The target was the Na+-translocating membrane potential-generating system MpsC domain-containing protein from Atribacterota, possibly a single domain of it.

Target sequence: MKKKSELESQISSTLIQFEKEYMGRGPVDIKTYLFDDIVFIRLKGVLTKAETQLASGGSKDNRDLIKRVRIELLEKGRPLLEAIIENILNRKVVSLHTDISTRTGERLIIFTLNEPLNDLV

Starting minibinder sequence: MSEKERKKMIKEALLEMFMDAKGNPENQEVILKYILKVVGLTSKDRKELRKYAKENGEDLDEMLKKVLNQ

Modelled complex:
Amino acid sequence: MKKKSELESQISSTLIQFEKEYMGRGPVDIKTYLFDDIVFIRLKGVLTKAETQLASGGSKDNRDLIKRVRIELLEKGRPLLEAIIENILNRKVVSLHTDISTRTGERLIIFTLNEPLNDLV
Amino acid sequence: MSEKERKKMIKEALLEMFMDAKGNPENQEVILKYILKVVGLTSKDRKELRKYAKENGEDLDEMLKKVLNQ
Repeated sequence: MKKKSELESQISSTLIQFEKEYMGRGPVDIKTYLFDDIVFIRLKGVLTKAETQLASGGSKDNRDLIKRVRIELLEKGRPLLEAIIENILNRKVVSLHTDISTRTGERLIIFTLNEPLNDLV
Repeated sequence: MSEKERKKMIKEALLEMFMDAKGNPENQEVILKYILKVVGLTSKDRKELRKYAKENGEDLDEMLKKVLNQ
């Protein structure tokens, strides 16, 4: 059985590669947490300088635009992202929840799984 | 901030995202859709993007055709 920390590191490394290859830009930092039937991933630095500047302009419309574009890109990549999680954890993904903070440039990605990860050491 | 300044900032952000997505034409098409919808493309913009796409083995006019047919 693999250790929890090894799986968390493997997911983080693979997600960095996904962000680089699929989204075109890797995050500045990433942290993965596994518990119960949850995969919790926090990515920092996912917005470009231009997006950050646009968001800091104070307009809700600007922030909504940035989020809409990023959500649509994620939806195109969802099958690949879910496959990564499923292959590493030998589980099925039941749901995916995500959002971006335009204030901090962070993305949260949360997967729920079909079975808990209770067998990790 | 003026509407002109806002559109310029939006265009810069979306163009940067388009360039980041090189090698991923599906993502480039999504971003191009938003560029056309929100700010538009000038003849100068189109010329510059066509050159960029060609340098990366991509065809901007084919992408535009796909986006405009949606």

All structures and outcomes here came from model predictions, not from experiments.

The first variant, Tyr34Leu, changed a tyrosine in the binder's second helix that lay against the target's Leu65 and Val69 and hydrogen-bonded to its Glu72. Compared with the starting design, which served as the reference, it produced far looser predicted binding. The model could not place the variant confidently. Leucine kept a hydrophobic surface but had neither ring nor hydroxyl, and the site probably used both.

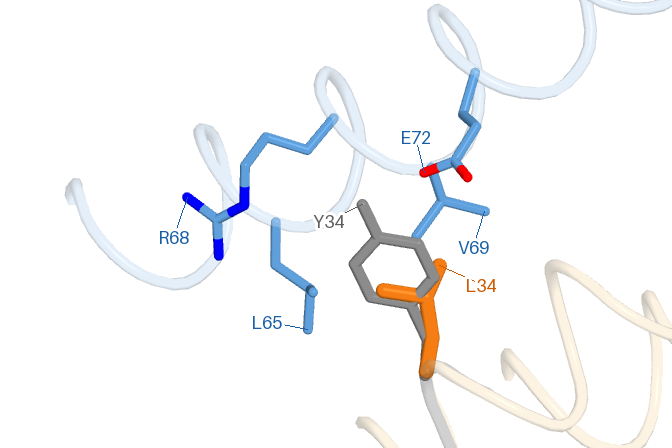
Tyr34Leu is overlaid on the earlier design's pose, with the old side chain gray, the new one orange, and target Leu65, Arg68, Val69 and Glu72 blue. Throughout, dashed lines are the polar contacts of just the one model drawn; a bond that most other predictions lack is treated as absent in the text.

Val30Tyr, one turn back, replaced a valine resting on the target's Glu72, Leu73 and Lys76. With it, the binder was expected to bind much less avidly. Again no reliable pose emerged, although a large ring plausibly fitted badly where a compact side chain had been.

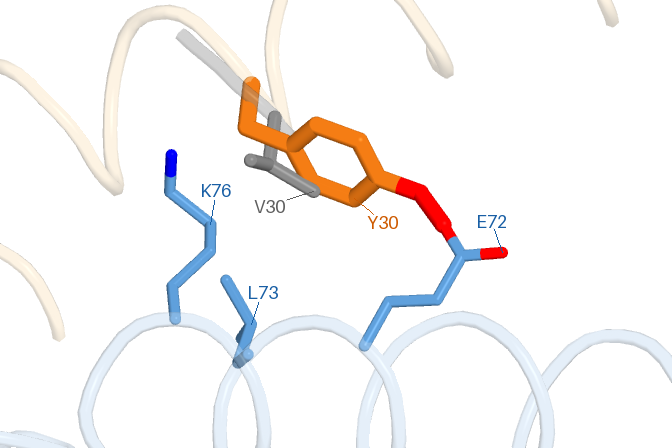
Val30Tyr is shown beside target Glu72, Leu73 and Lys76.

Asp20Arg reversed a charge in the binder's first helix that formed a salt bridge with the target's Arg25. In the prediction, this seemed highly unfavorable to binding. The new arginine touched target Gly24 but brought positive charge close to Arg25, so repulsion was the likely cause. Binder Glu16 also lost its bridge to Arg25, and binder Asn27 a hydrogen bond to target Tyr22.

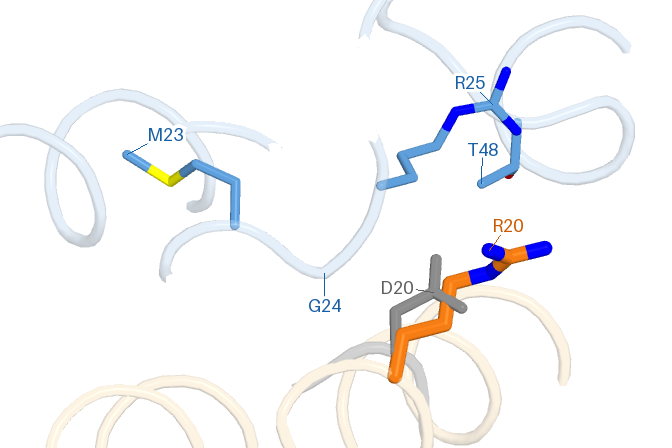
Asp20Arg is shown with target Met23, Gly24, Arg25 and Thr48.

Met17Ile altered a first-helix methionine that contacted the target's Glu51, Val69 and Arg70. I'd call it a winner for predicted binding, and it became the reference. Isoleucine kept Glu51 and Arg70 but gave up Val69, and the Glu16 bridge to target Arg25 disappeared. These contacts did not explain the gain, though a less flexible side chain may have cost less to fix in place.

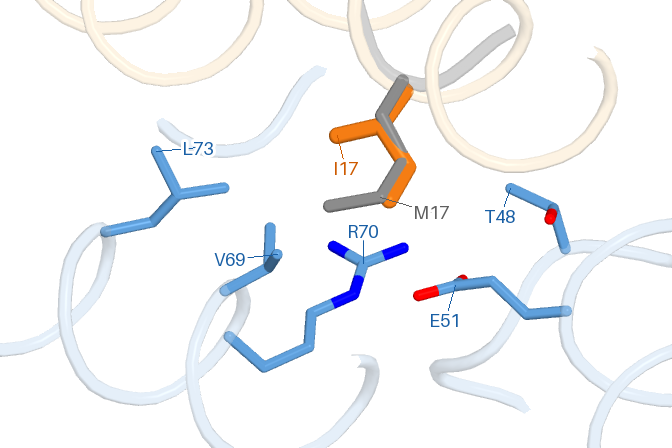
Met17Ile is shown among target Thr48, Glu51, Val69, Arg70 and Leu73.

Ile10Phe enlarged a first-helix residue that sat against the target's Leu54 and Leu65. Relative to the new reference, it gave far looser modelled binding. The complex had no dependable pose, perhaps because the ring could not match the surface that isoleucine had fitted.

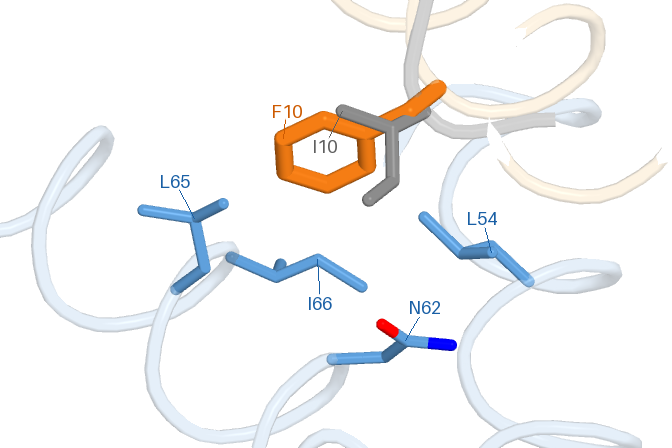
Ile10Phe is shown near target Leu54, Asn62, Leu65 and Ile66.

Ile10Leu exchanged the same isoleucine, on the same target leucines, for its isomer. By the model's estimate, this binder might well bind far less avidly. It still touched Leu54 and Leu65, so the contacts offered no explanation. Taken with the phenylalanine, the result suggested that isoleucine's particular shape, branched near the backbone, mattered beyond hydrophobicity.

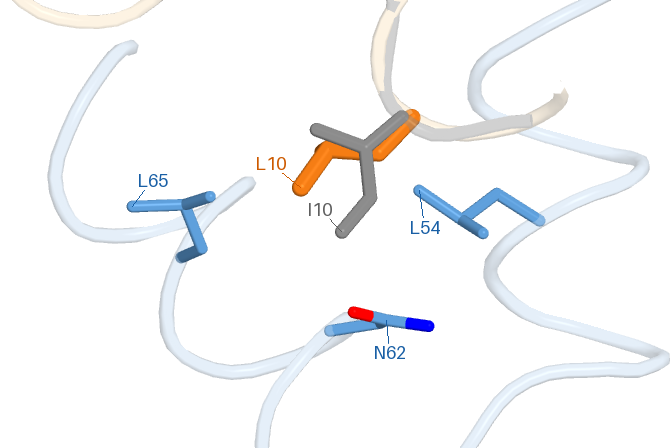
Ile10Leu is shown with target Leu54, Asn62 and Leu65.

Val30Tyr was then placed in the reference containing Ile17, again replacing the valine on target Glu72, Leu73 and Lys76. It appeared strongly unfavorable to computed binding here too. Tyrosine kept those partners, but binder Lys33 lost its salt bridge to Glu72, binder Tyr34 moved its hydrogen bond from Glu72 to target Arg68, and binder Val38 left target Leu65. The extra bulk probably disturbed the seating of the second helix.

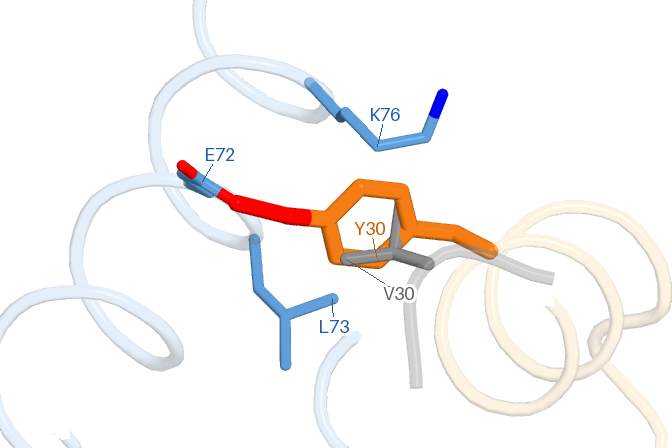
Val30Tyr, in the binder carrying Ile17, is shown with target Glu72, Leu73 and Lys76.

Arg6Thr shortened a residue early in the binder's first helix that hydrogen-bonded to the target's Asn62. I'd count it a loser for predicted binding. Threonine only grazed Asn62, and although polar, it was presumably too short to make the bond.

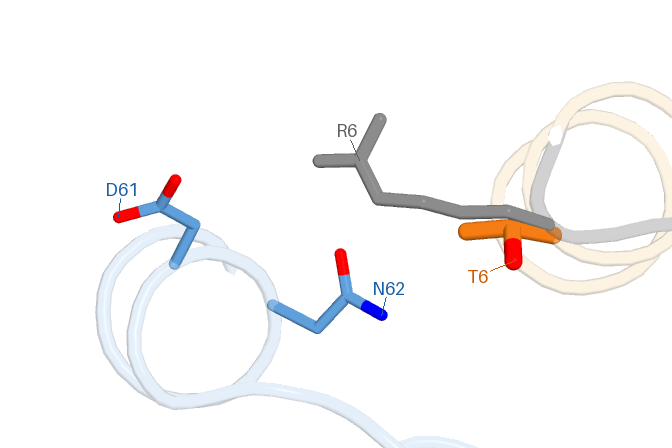
Arg6Thr is shown beside target Asp61 and Asn62.

Tyr34Glu removed the ring that, in this reference, covered target Leu65, Arg68 and Val69 while donating a hydrogen bond to Glu72. It produced looser binding in the model. Glutamate paired with Arg68 and still touched Val69, but sat close to the like-charged Glu72. Binder Lys37 came near the similarly positive Arg68, and the Lys33 bridge and Val38 contact were lost. Like leucine, glutamate apparently could not stand in for a side chain that both packed broadly and donated a hydrogen bond.

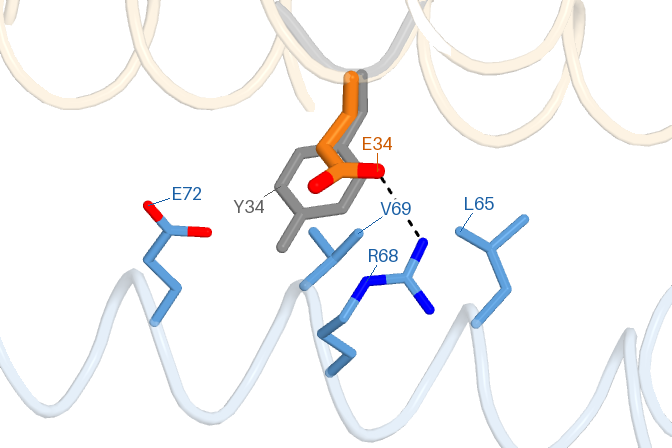
Tyr34Glu is shown with target Leu65, Arg68, Val69 and Glu72.

Ile31Phe changed a second-helix residue that leaned on the target's Leu73. With this replacement, the binder was predicted to bind less avidly. It adopted a different pose, with the phenylalanine against target Thr98, Asp99 and Ile110. The original arrangement may have had too little room for the ring.

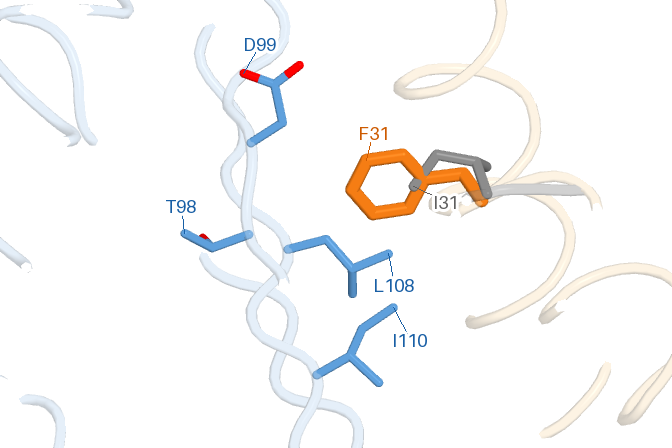
Ile31Phe is shown with the old binder overlaid on the new pose, near target Thr98, Asp99, Leu108 and Ile110.

Ala21Leu lengthened a residue late in the binder's first helix that scarcely reached the target's Met23. It seemed favorable to predicted binding, and was carried forward with Ile17 as the reference. Leucine settled against target Tyr22, Met23, Gly24 and Leu73, probably filling hydrophobic space that alanine had left empty. Binder Glu16 regained its bridge to Arg25 but lost a bond to the backbone of target Ala50. Binder Asn24 shifted its hydrogen bond from the target backbone at Tyr22 to that at Glu21. Binder Glu26 met target Lys76, while binder Ala13 left target Glu51.

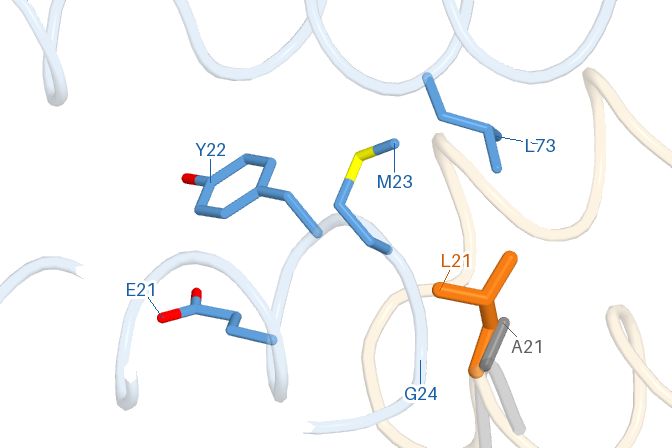
Ala21Leu is shown among target Glu21, Tyr22, Met23, Gly24 and Leu73.

Ile31Thr put a smaller, polar residue in place of the isoleucine on target Leu73. On the prediction, I'd call it a loser for binding. Threonine hardly reached Leu73. Since phenylalanine had also fallen short, the position seemed to need a nonpolar side chain of intermediate size.

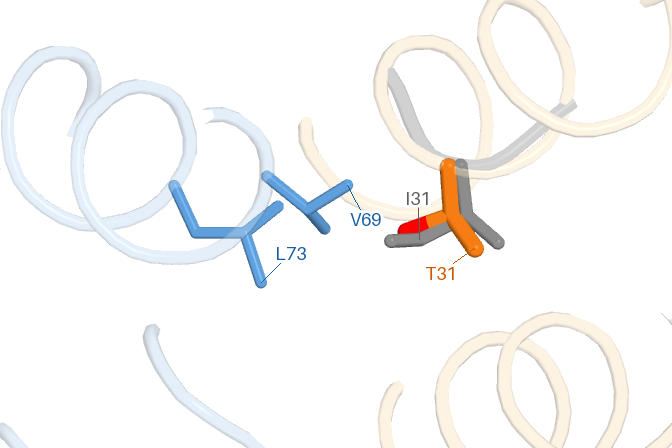
Ile31Thr is shown near target Val69 and Leu73.

Glu16Gln neutralized a first-helix residue that bridged to target Arg25 and both touched and hydrogen-bonded to target Thr48. It gave roughly equivalent predicted binding, and the reference was kept. Glutamine retained only the packing against Thr48. Binder Asp20 also lost its packing on Arg25, and binder Glu26 parted from target Lys76. The Glu16 bridge may have been dispensable because Asp20 still supplied a negative charge for Arg25.

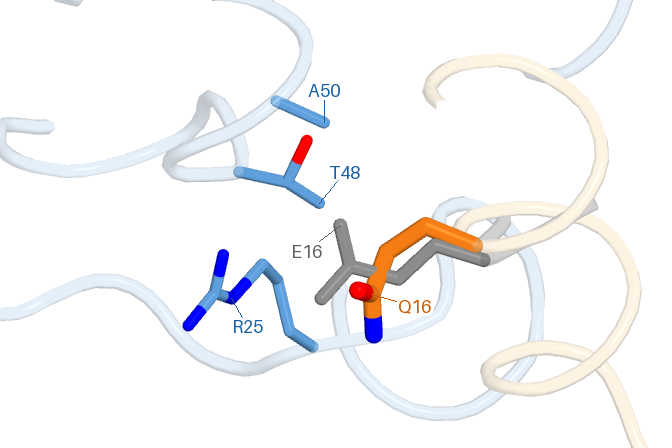
Glu16Gln is shown with target Arg25, Thr48 and Ala50.

Leu21Phe put a ring in place of the binder leucine nestled against target Tyr22, Met23, Gly24 and Leu73. The model suggested that this variant might well bind far less avidly. Phenylalanine touched the same residues, but binder Leu14 lost target Val69, Asp20 lost its packing on Arg25, and Glu16 traded its salt bridge for a bond to the backbone of target Ala50. The ring probably overfilled the space and shifted the first helix.

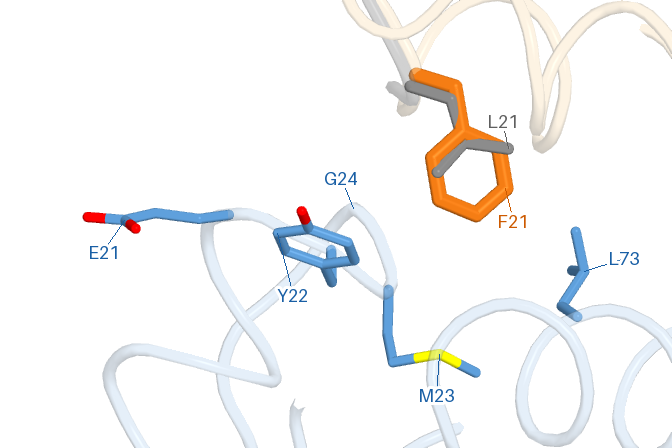
Leu21Phe is shown among target Glu21, Tyr22, Met23, Gly24 and Leu73.

Met9Arg introduced a charge where a first-helix methionine lay on the target's Gln53 and Leu54. It seemed inconsequential for computed binding, and was not carried forward. Arginine only brushed Leu54, binder Glu26 separated from target Lys76, and binder Tyr34 lost its packing against target Glu72. These contacts evidently added little to the prediction.

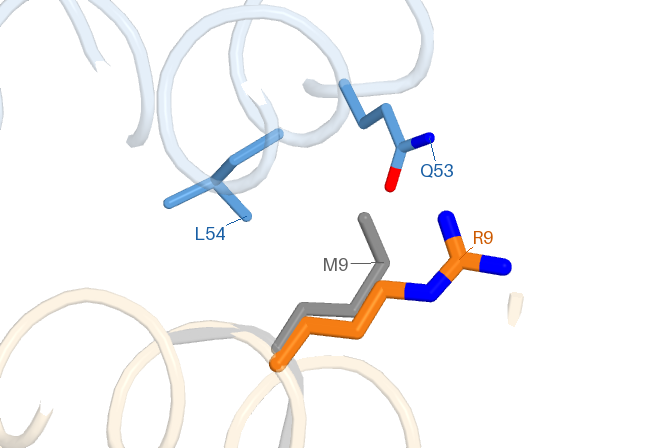
Met9Arg is shown beside target Gln53 and Leu54.

Leu21Thr made the binder residue on target Tyr22, Met23, Gly24 and Leu73 smaller and polar. I'd call it a heavy loser for predicted binding. Threonine made only marginal contact with Tyr22 and Met23. Binder Ala13 regained target Glu51, but the Asp20 packing on Arg25 and the Glu26 pairing with Lys76 vanished. Alanine and threonine apparently underfilled a space that phenylalanine crowded and leucine matched.

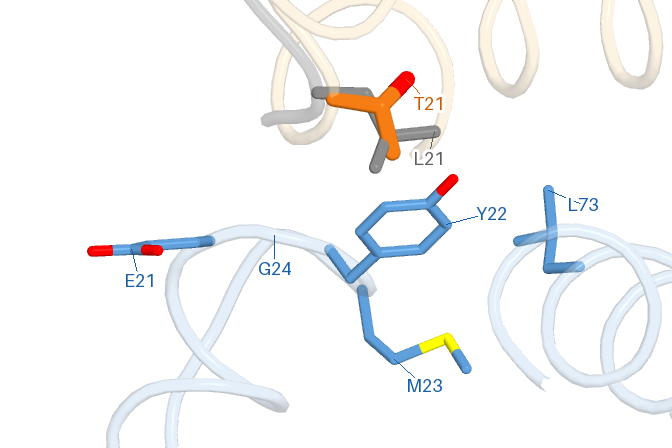
Leu21Thr is shown with target Glu21, Tyr22, Met23, Gly24 and Leu73.

The best design overall combined Met17Ile and Ala21Leu. It was predicted to bind far better than the starting design, with a confidently modelled interface.

Final sequence: MSEKERKKMIKEALLEIFMDLKGNPENQEVILKYILKVVGLTSKDRKELRKYAKENGEDLDEMLKKVLNQ

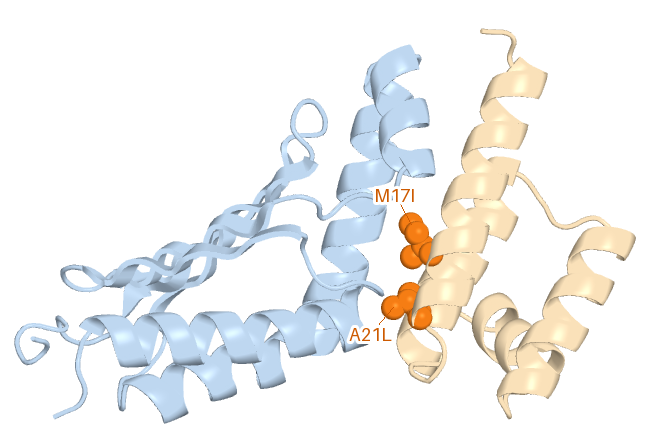
The whole final complex is shown with the target pale blue, the binder pale orange, and side chains that differ from the start as orange spheres.

For this target, the predictions favored closely fitted aliphatic side chains on the binder: Ile10 against target Leu54 and Leu65, Ile17 against Glu51 and Arg70, Leu21 between Tyr22, Met23, Gly24 and Leu73, and Val30 and Ile31 around Leu73. They also favored binder Tyr34 lying over target Leu65 and Val69 and bonding to Glu72, an acidic residue at binder position 20 facing target Arg25, and a long hydrogen-bond donor at position 6 reaching target Asn62. Binder positions 9 and 16 tolerated the replacements tried.

The predictions argued against aromatic rings at binder positions 10, 21, 30 and 31, short polar residues at 6, 21 and 31, positive charge at 20, and leucine or glutamate at 34. At position 10, even leucine was a poor substitute for isoleucine.